Interviewer: The target is the NIPSNAP domain-containing protein from Candidatus Bathyarchaeota archaeon.

Target sequence: MVYSEMKGETLLRYITFCEMTTDFLKKPLDERKEFIPKWSQTAKKYGIKLLFWGMPMGVNEHIVLVFETNESGKYFMFQREWLGLGTEEAGKYIKKSRTVTVY

Starting minibinder: KYILLSSDWDFDDDGNLSKVKLVFRGEDDDDPVVIDIVLDPDGDVVEVKSSDNAEELLLIILEFLRDFRRRQ

Here is the predicted structure of the unmutated complex.
């Protein structure tokens, strides 16, 4: 009973900090920002909404993203495509990602 | 059945997946399920640390990671 209630009614927010590669950071700011709508489009395929993004200061990471979904399992599948796992894109632009969940 | 609480993905300087740490909350346990995996540059798992309640989910994650390597 408890899981059904949480699973069906709980909105989850995933805060993801990304440390980017040198190849990404060499790009002009405008080109770096073009990744955001592409990532938002990828998330949308999995029913995930990008709520916020930013370029944080005071931490090692270069980009912060906040995603929202009520389907935690789809967030894991989104991460596979977003990180490019199994493709030549893996590790090309994102060096490390660190995601925490907020409810 | 599980909610993902955190996920950490690390790539080495050549773009190879080198570390994955996943934390889940299961339906029957207040303790989180923790799975910590180290891979070599060929994509083979060389280290696994997991909490006692992780056995079922670990098998799923290992299969997921194996599928990533089938196309290399």
């Amino acid at each position: 009973m408890v899981y059904s209630e949480m699973k069906g009614e709980t909105l989850l927010r995933y805060i993801t900090f990304c440390e980017m590669t040198t190849d990404f950071l060499k790009k002009p700011l405008d080109e770096r920002k073009e990744f955001i709508p592409k990532w938002s489009q990828t998330a949308k395929k999995y029913g995930i909404k990008l709520l916020f993004w930013g370029m944080p200061m005071g931490v090692n990471e270069h980009i912060v993203l906040v995603f929202e979904t009520n389907e935690s399992g789809k967030y894991f599948m989104f991460q596979r495509e977003w990180l490019g796992l199994g493709t030549e894109e893996a590790g090309k632009y994102i060096k490390k990602s660190r995601t925490v969940t907020v409810y | 059945k599980y909610i993902l609480l955190s996920s950490d993905w690390d790539f080495d300087d050549d773009g190879n997946l080198s570390k994955v740490k996943l934390v889940f909350r299961g339906e029957d346990d207040d303790d989180p399920v923790v799975i910590d995996i180290v891979l070599d540059p060929d994509g083979d798992v060389v280290e696994v640390k997991s909490s006692d309640n992780a056995e079922e989910l670990l098998l799923i994650i290992l299969e997921f990671l194996r599928d990533f390597r089938r196309r290399q």

All structures and binding outcomes discussed here are computed predictions, not measurements.

Tell me whether the binder's I3->L variant gains or loses affinity for the target.

Designer: Neither; predicted affinity is about the same. On the binder's first strand, isoleucine only grazes target L12 and S72, while leucine rests against L12. The parent sequence keeps I3.

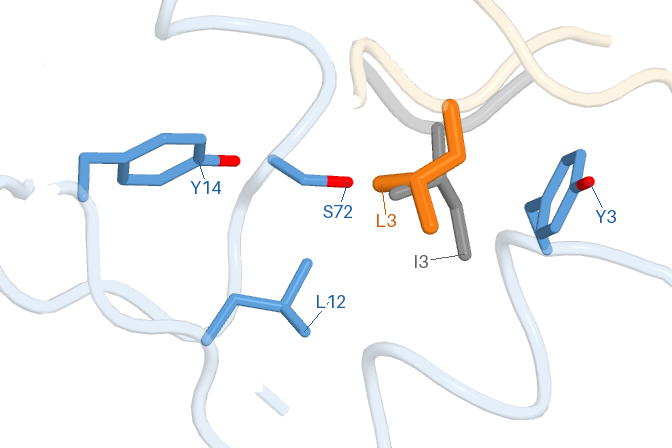
Binder I3->L, with the old side chain gray, the new one orange, and target Y3, L12, Y14 and S72 blue. Throughout, dashed lines are the polar contacts of just the one model drawn; the description keeps to bonds found in a majority of the models.

Interviewer: Suppose F11->T is introduced. What happens to binding?

Designer: It is predicted to weaken greatly. The first-strand phenylalanine nestles against target L83, L85, A90 and G91. Small, polar threonine probably cannot cover that nonpolar patch, and the variant cannot be placed reliably on the target. F11 stays.

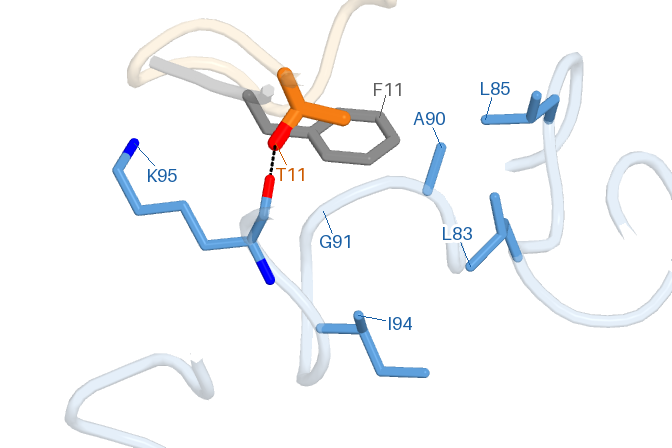
Binder F11->T with target L83, L85, A90 and G91.

Interviewer: Does F68->I weaken or strengthen the association?

Designer: It strengthens the modelled association and enters the parent sequence. In the binder's helix, phenylalanine touches target L85 and G86, whereas isoleucine touches only L85. The contacts don't explain the gain.

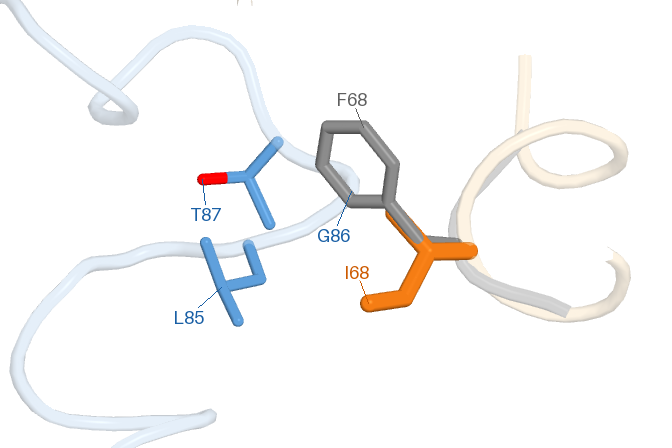
Binder F68->I with target L85, G86 and T87.

Interviewer: Sort D10->E with G15->R into one of three bins: stronger binder, weaker binder, or no change.

Designer: Stronger binder, by prediction, and both carry forward. Either acid at binder position 10 lies against target K96. The loop glycine hardly reaches the target, but arginine hydrogen-bonds to the backbone of target E88 and A90 and leans on G91 and K92. That reach may explain the gain, though neither mutation is tested alone.

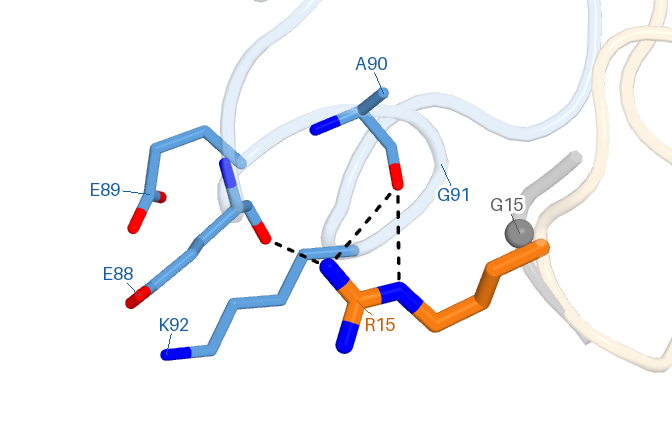
Binder G15->R with target E88, A90, G91 and K92.

Interviewer: Tell me whether W9->S gains or loses affinity.

Designer: It loses predicted affinity, so W9 stays. Serine preserves the backbone pairing with target S97 but gives up tryptophan's contacts with target F76, L83 and L85. This hydrophobic surface seems to need a large side chain.

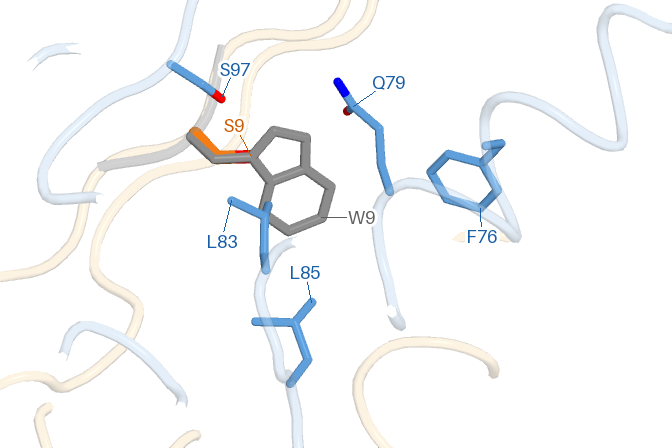
Binder W9->S with target F76, L83, L85 and S97.

Interviewer: Suppose I3->R and D8->E come together. What happens?

Designer: Binding is expected to improve, and both join the parent sequence. Binder position 3 moves from target L12 to Y103. Further along the strand, glutamate keeps aspartate's contact with target R98 and adds a salt bridge to K96, plausibly through its extra length. Binder L4, S7 and W9 also gain contacts with target Y75. This variant alone cannot divide the credit.

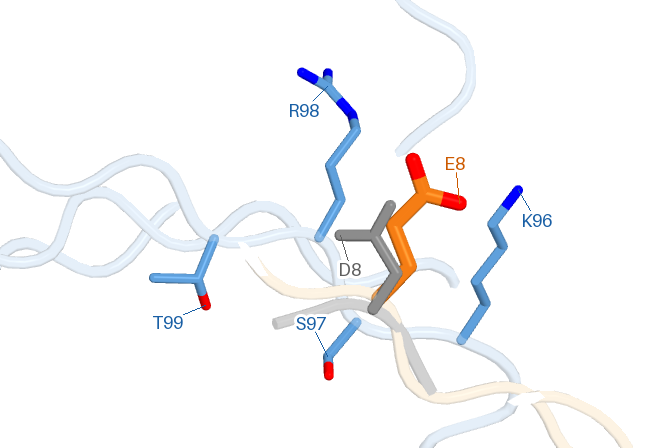
Binder D8->E with target K96 and R98.

Interviewer: Does L4->P with F11->R weaken or strengthen the association?

Designer: It weakens it sharply in the prediction, and both are dropped. Binder position 4 trades target Y75 for S72, and proline lacks the backbone NH used in strand pairing. Arginine hydrogen-bonds to the backbone of target L83 and G84 but loses phenylalanine's packing against L85, A90 and G91. Either mutation could be costly.

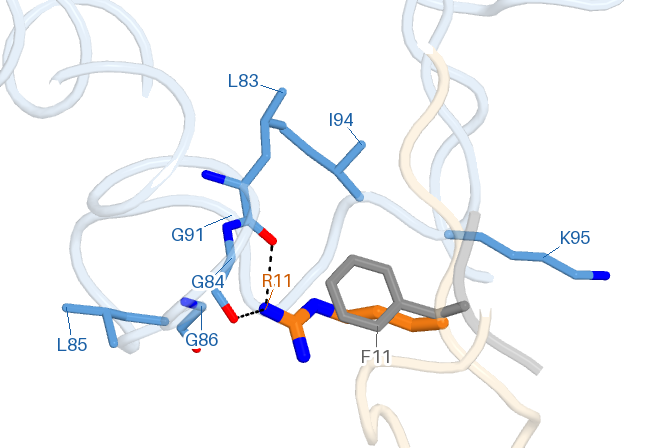
Binder F11->R with target L83, G84, L85 and G91.

Interviewer: Sort L22->Q with R25->H: stronger, weaker, or no change.

Designer: A weaker binder, as modelled, so neither is kept. Both sit on the binder's second strand, where position 25 has no lasting target contact either way. Glutamine still meets target F76, but its polar amide probably suits that ring less than leucine does. The histidine may also contribute.

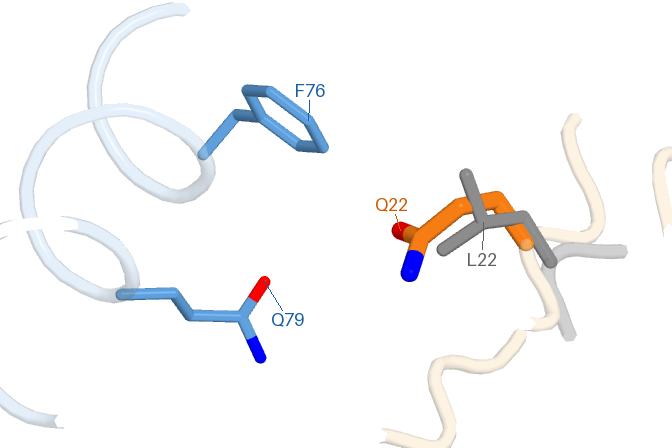
Binder L22->Q with target F76 and Q79.

Interviewer: Tell me whether E10->S gains or loses affinity.

Designer: Neither; computed affinity holds, and E10 stays. Glutamate lies along target K96, while serine only brushes K95 and K96. That contact seems dispensable, which hints that G15->R drives the earlier paired gain.

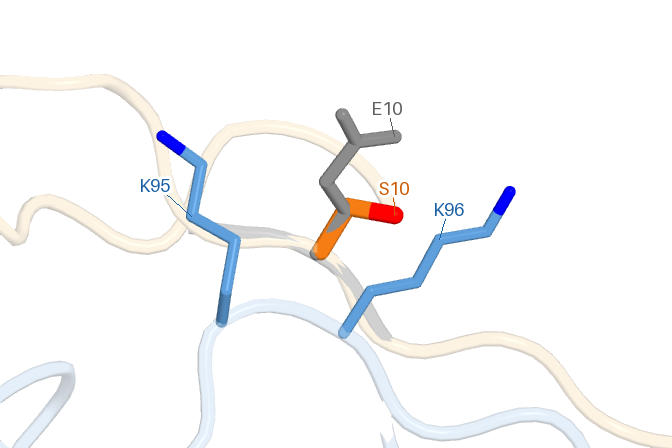
Binder E10->S with target K95 and K96.

Interviewer: Suppose L5->I and I68->F are introduced. What happens to binding?

Designer: It is predicted to weaken, and the parent sequence stands. Binder position 5 keeps its backbone pairing with target T101 but loses its contact with Y103. Position 68 touches target L85 either way. Undoing the earlier favorable helix mutation probably accounts for some of the loss.

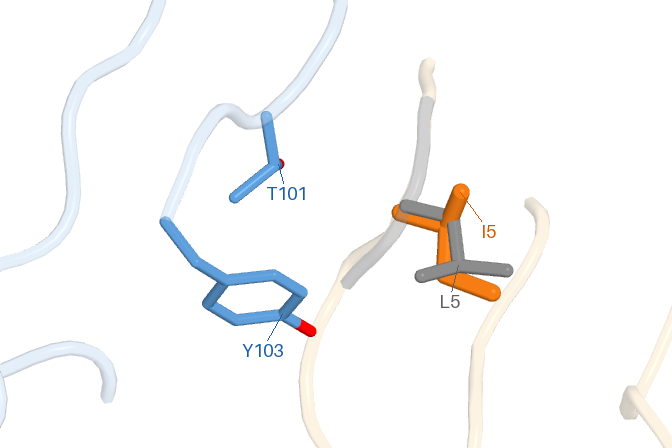
Binder L5->I with target T101 and Y103.

Interviewer: Does R71->E weaken or strengthen the association?

Designer: It does neither in the prediction, so R71 remains. This helix arginine sits against the similarly charged target R80, and glutamate forms a salt bridge there instead. That looks attractive, but water may screen the charges enough that it matters little.

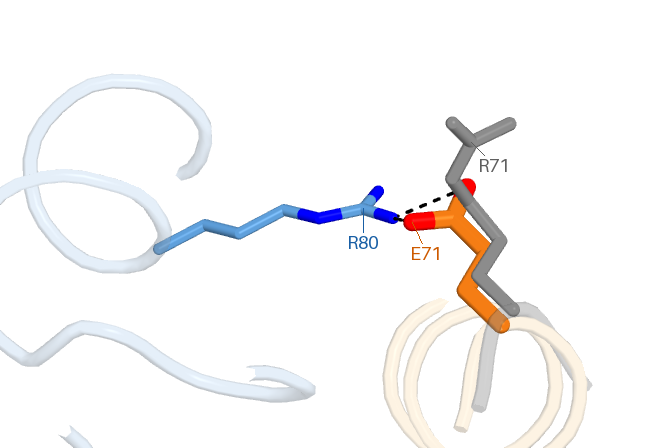
Binder R71->E with target R80.

Interviewer: Which bin takes R3->F with R71->Y: stronger, weaker, or no change?

Designer: No change to speak of in predicted binding, and neither is adopted. Phenylalanine barely maintains arginine's contact with target Y103, and tyrosine leaves target R80 without finding a steady partner. Both positions appear peripheral.

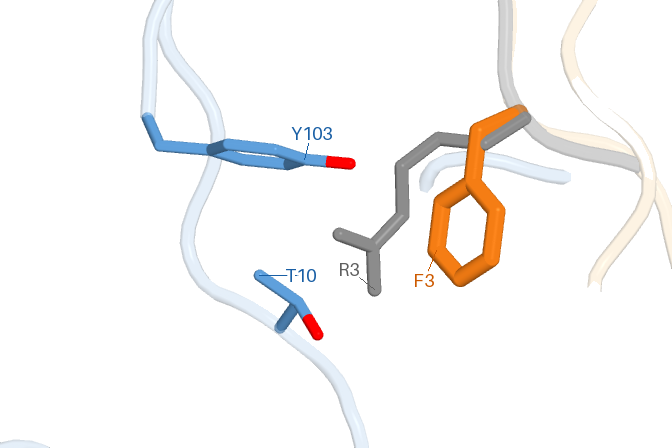
Binder R3->F with target T10 and Y103.

Interviewer: Tell me whether L17->F gains or loses affinity.

Designer: It loses a great deal of predicted affinity, so L17 stays. The loop leucine rests on target L85, whereas phenylalanine makes no stable target contact. Binder W9 also loses target Y75 and F76, suggesting that the bulkier ring disturbs the surrounding fit.

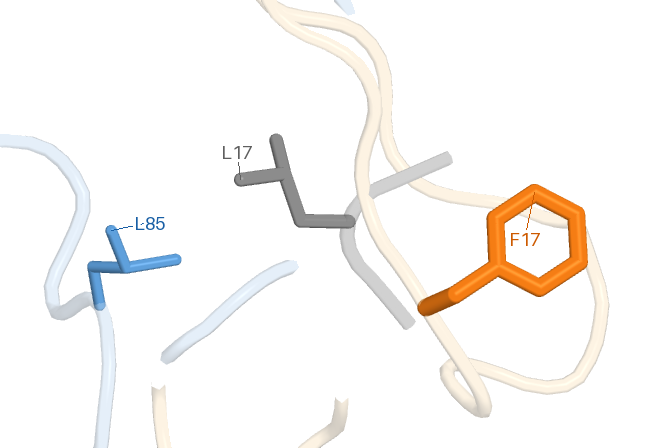
Binder L17->F with target L85.

Interviewer: Suppose the binder takes L5->R and F11->H. What happens?

Designer: Modelled binding weakens greatly, and both are discarded. Arginine loses leucine's contact with target Y103. Histidine still meets target A90 and G91, even hydrogen-bonding to the A90 backbone, but loses L85. The binder shifts, and its E8 salt bridge to target K96 disappears. A polar ring may be a poor substitute for phenylalanine, though the two mutations aren't separated.

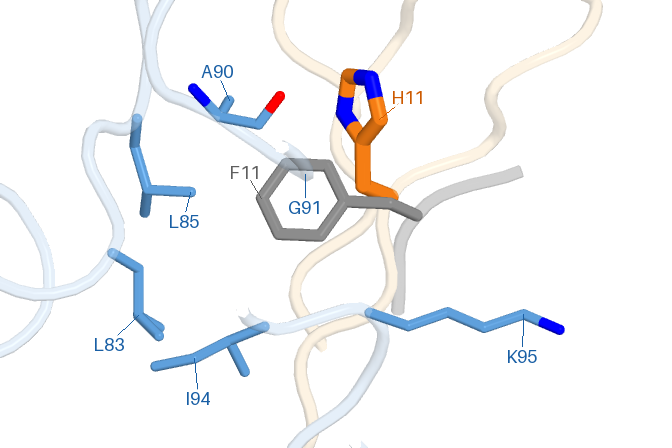
Binder F11->H with target L85, A90 and G91.

Interviewer: Does S7->D with L17->A weaken or strengthen the association?

Designer: It weakens the predicted association severely, and neither carries forward. On the first strand, aspartate keeps serine's hydrogen bond to target Y75 and adds one to Q79, but may pay for partly burying a charge. Alanine loses leucine's contact with target L85, and binder W9 again loses target Y75 and F76. Either mutation could be responsible.

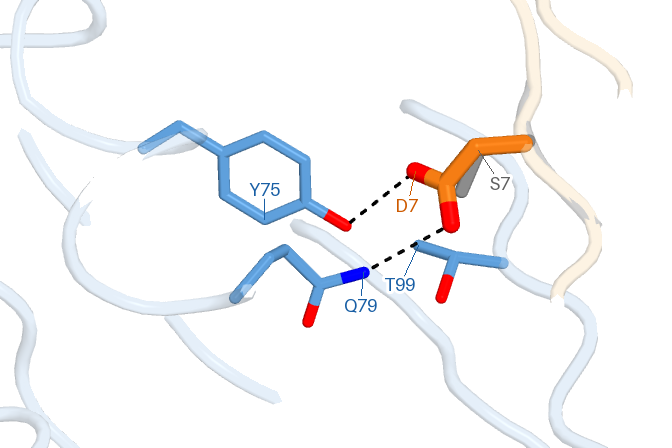
Binder S7->D with target Y75, Q79 and T99.

Interviewer: Sort R3->L: stronger, weaker, or no change.

Designer: No appreciable change is predicted, so R3 stays. Leucine touches target L12 in place of Y103. Since leucine roughly matches both isoleucine and arginine here, D8->E is the likelier source of the gain it shares with I3->R.

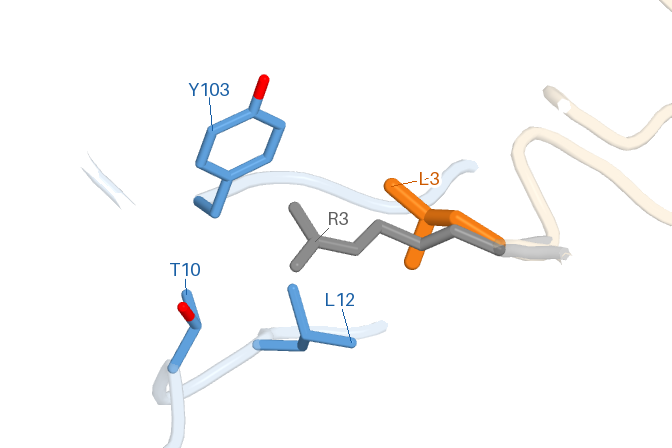
Binder R3->L with target T10, L12 and Y103.

Interviewer: Which design comes out best overall?

Designer: The one carrying I3->R, D8->E, D10->E, G15->R and F68->I. It is predicted to bind far better than the starting design, with a confidently modelled interface.

Its sequence: KYRLLSSEWEFDDDRNLSKVKLVFRGEDDDDPVVIDIVLDPDGDVVEVKSSDNAEELLLIILEFLRDIRRRQ

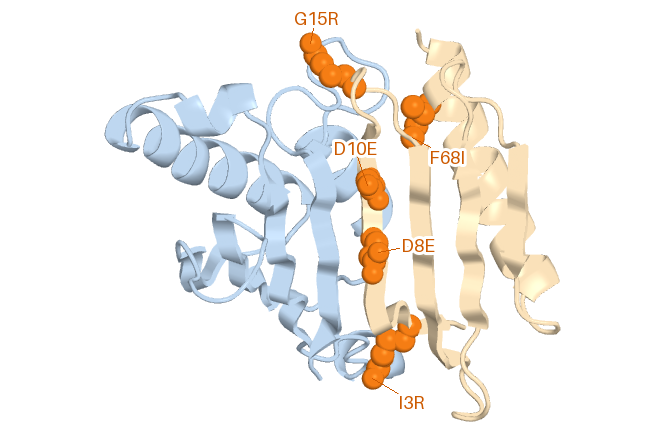
The final complex, with the target pale blue, the binder pale orange, and side chains that differ from the start as orange spheres.

Interviewer: What does this target want from a binder?

Designer: The predictions favor a strand whose positions 5, 7, 9 and 11 pair with the backbone of target T101, T99, S97 and K95. They also favor hydrophobic cover for the surface around target F76 and L85: aromatic rings at binder W9 and F11, leucine at 17 and probably 22, and isoleucine over phenylalanine at 68. Binder F24 and F64 also touch target F76, but no variant tests them.

Around that core, they appear to favor long, charged side chains, with binder E8 reaching target K96 and binder R15 reaching the backbone of target E88 and A90. Binder positions 3, 10 and 71 tolerate the substitutions tried.

They argue against shrinking binder W9, making F11 polar or enlarging L17. Less certainly, since the evidence comes from paired mutations, they disfavor proline at 4, replacing L5, aspartate at 7 and alanine at 17. In these models, an added hydrogen bond does not rescue a variant that gives up hydrophobic packing against target L85.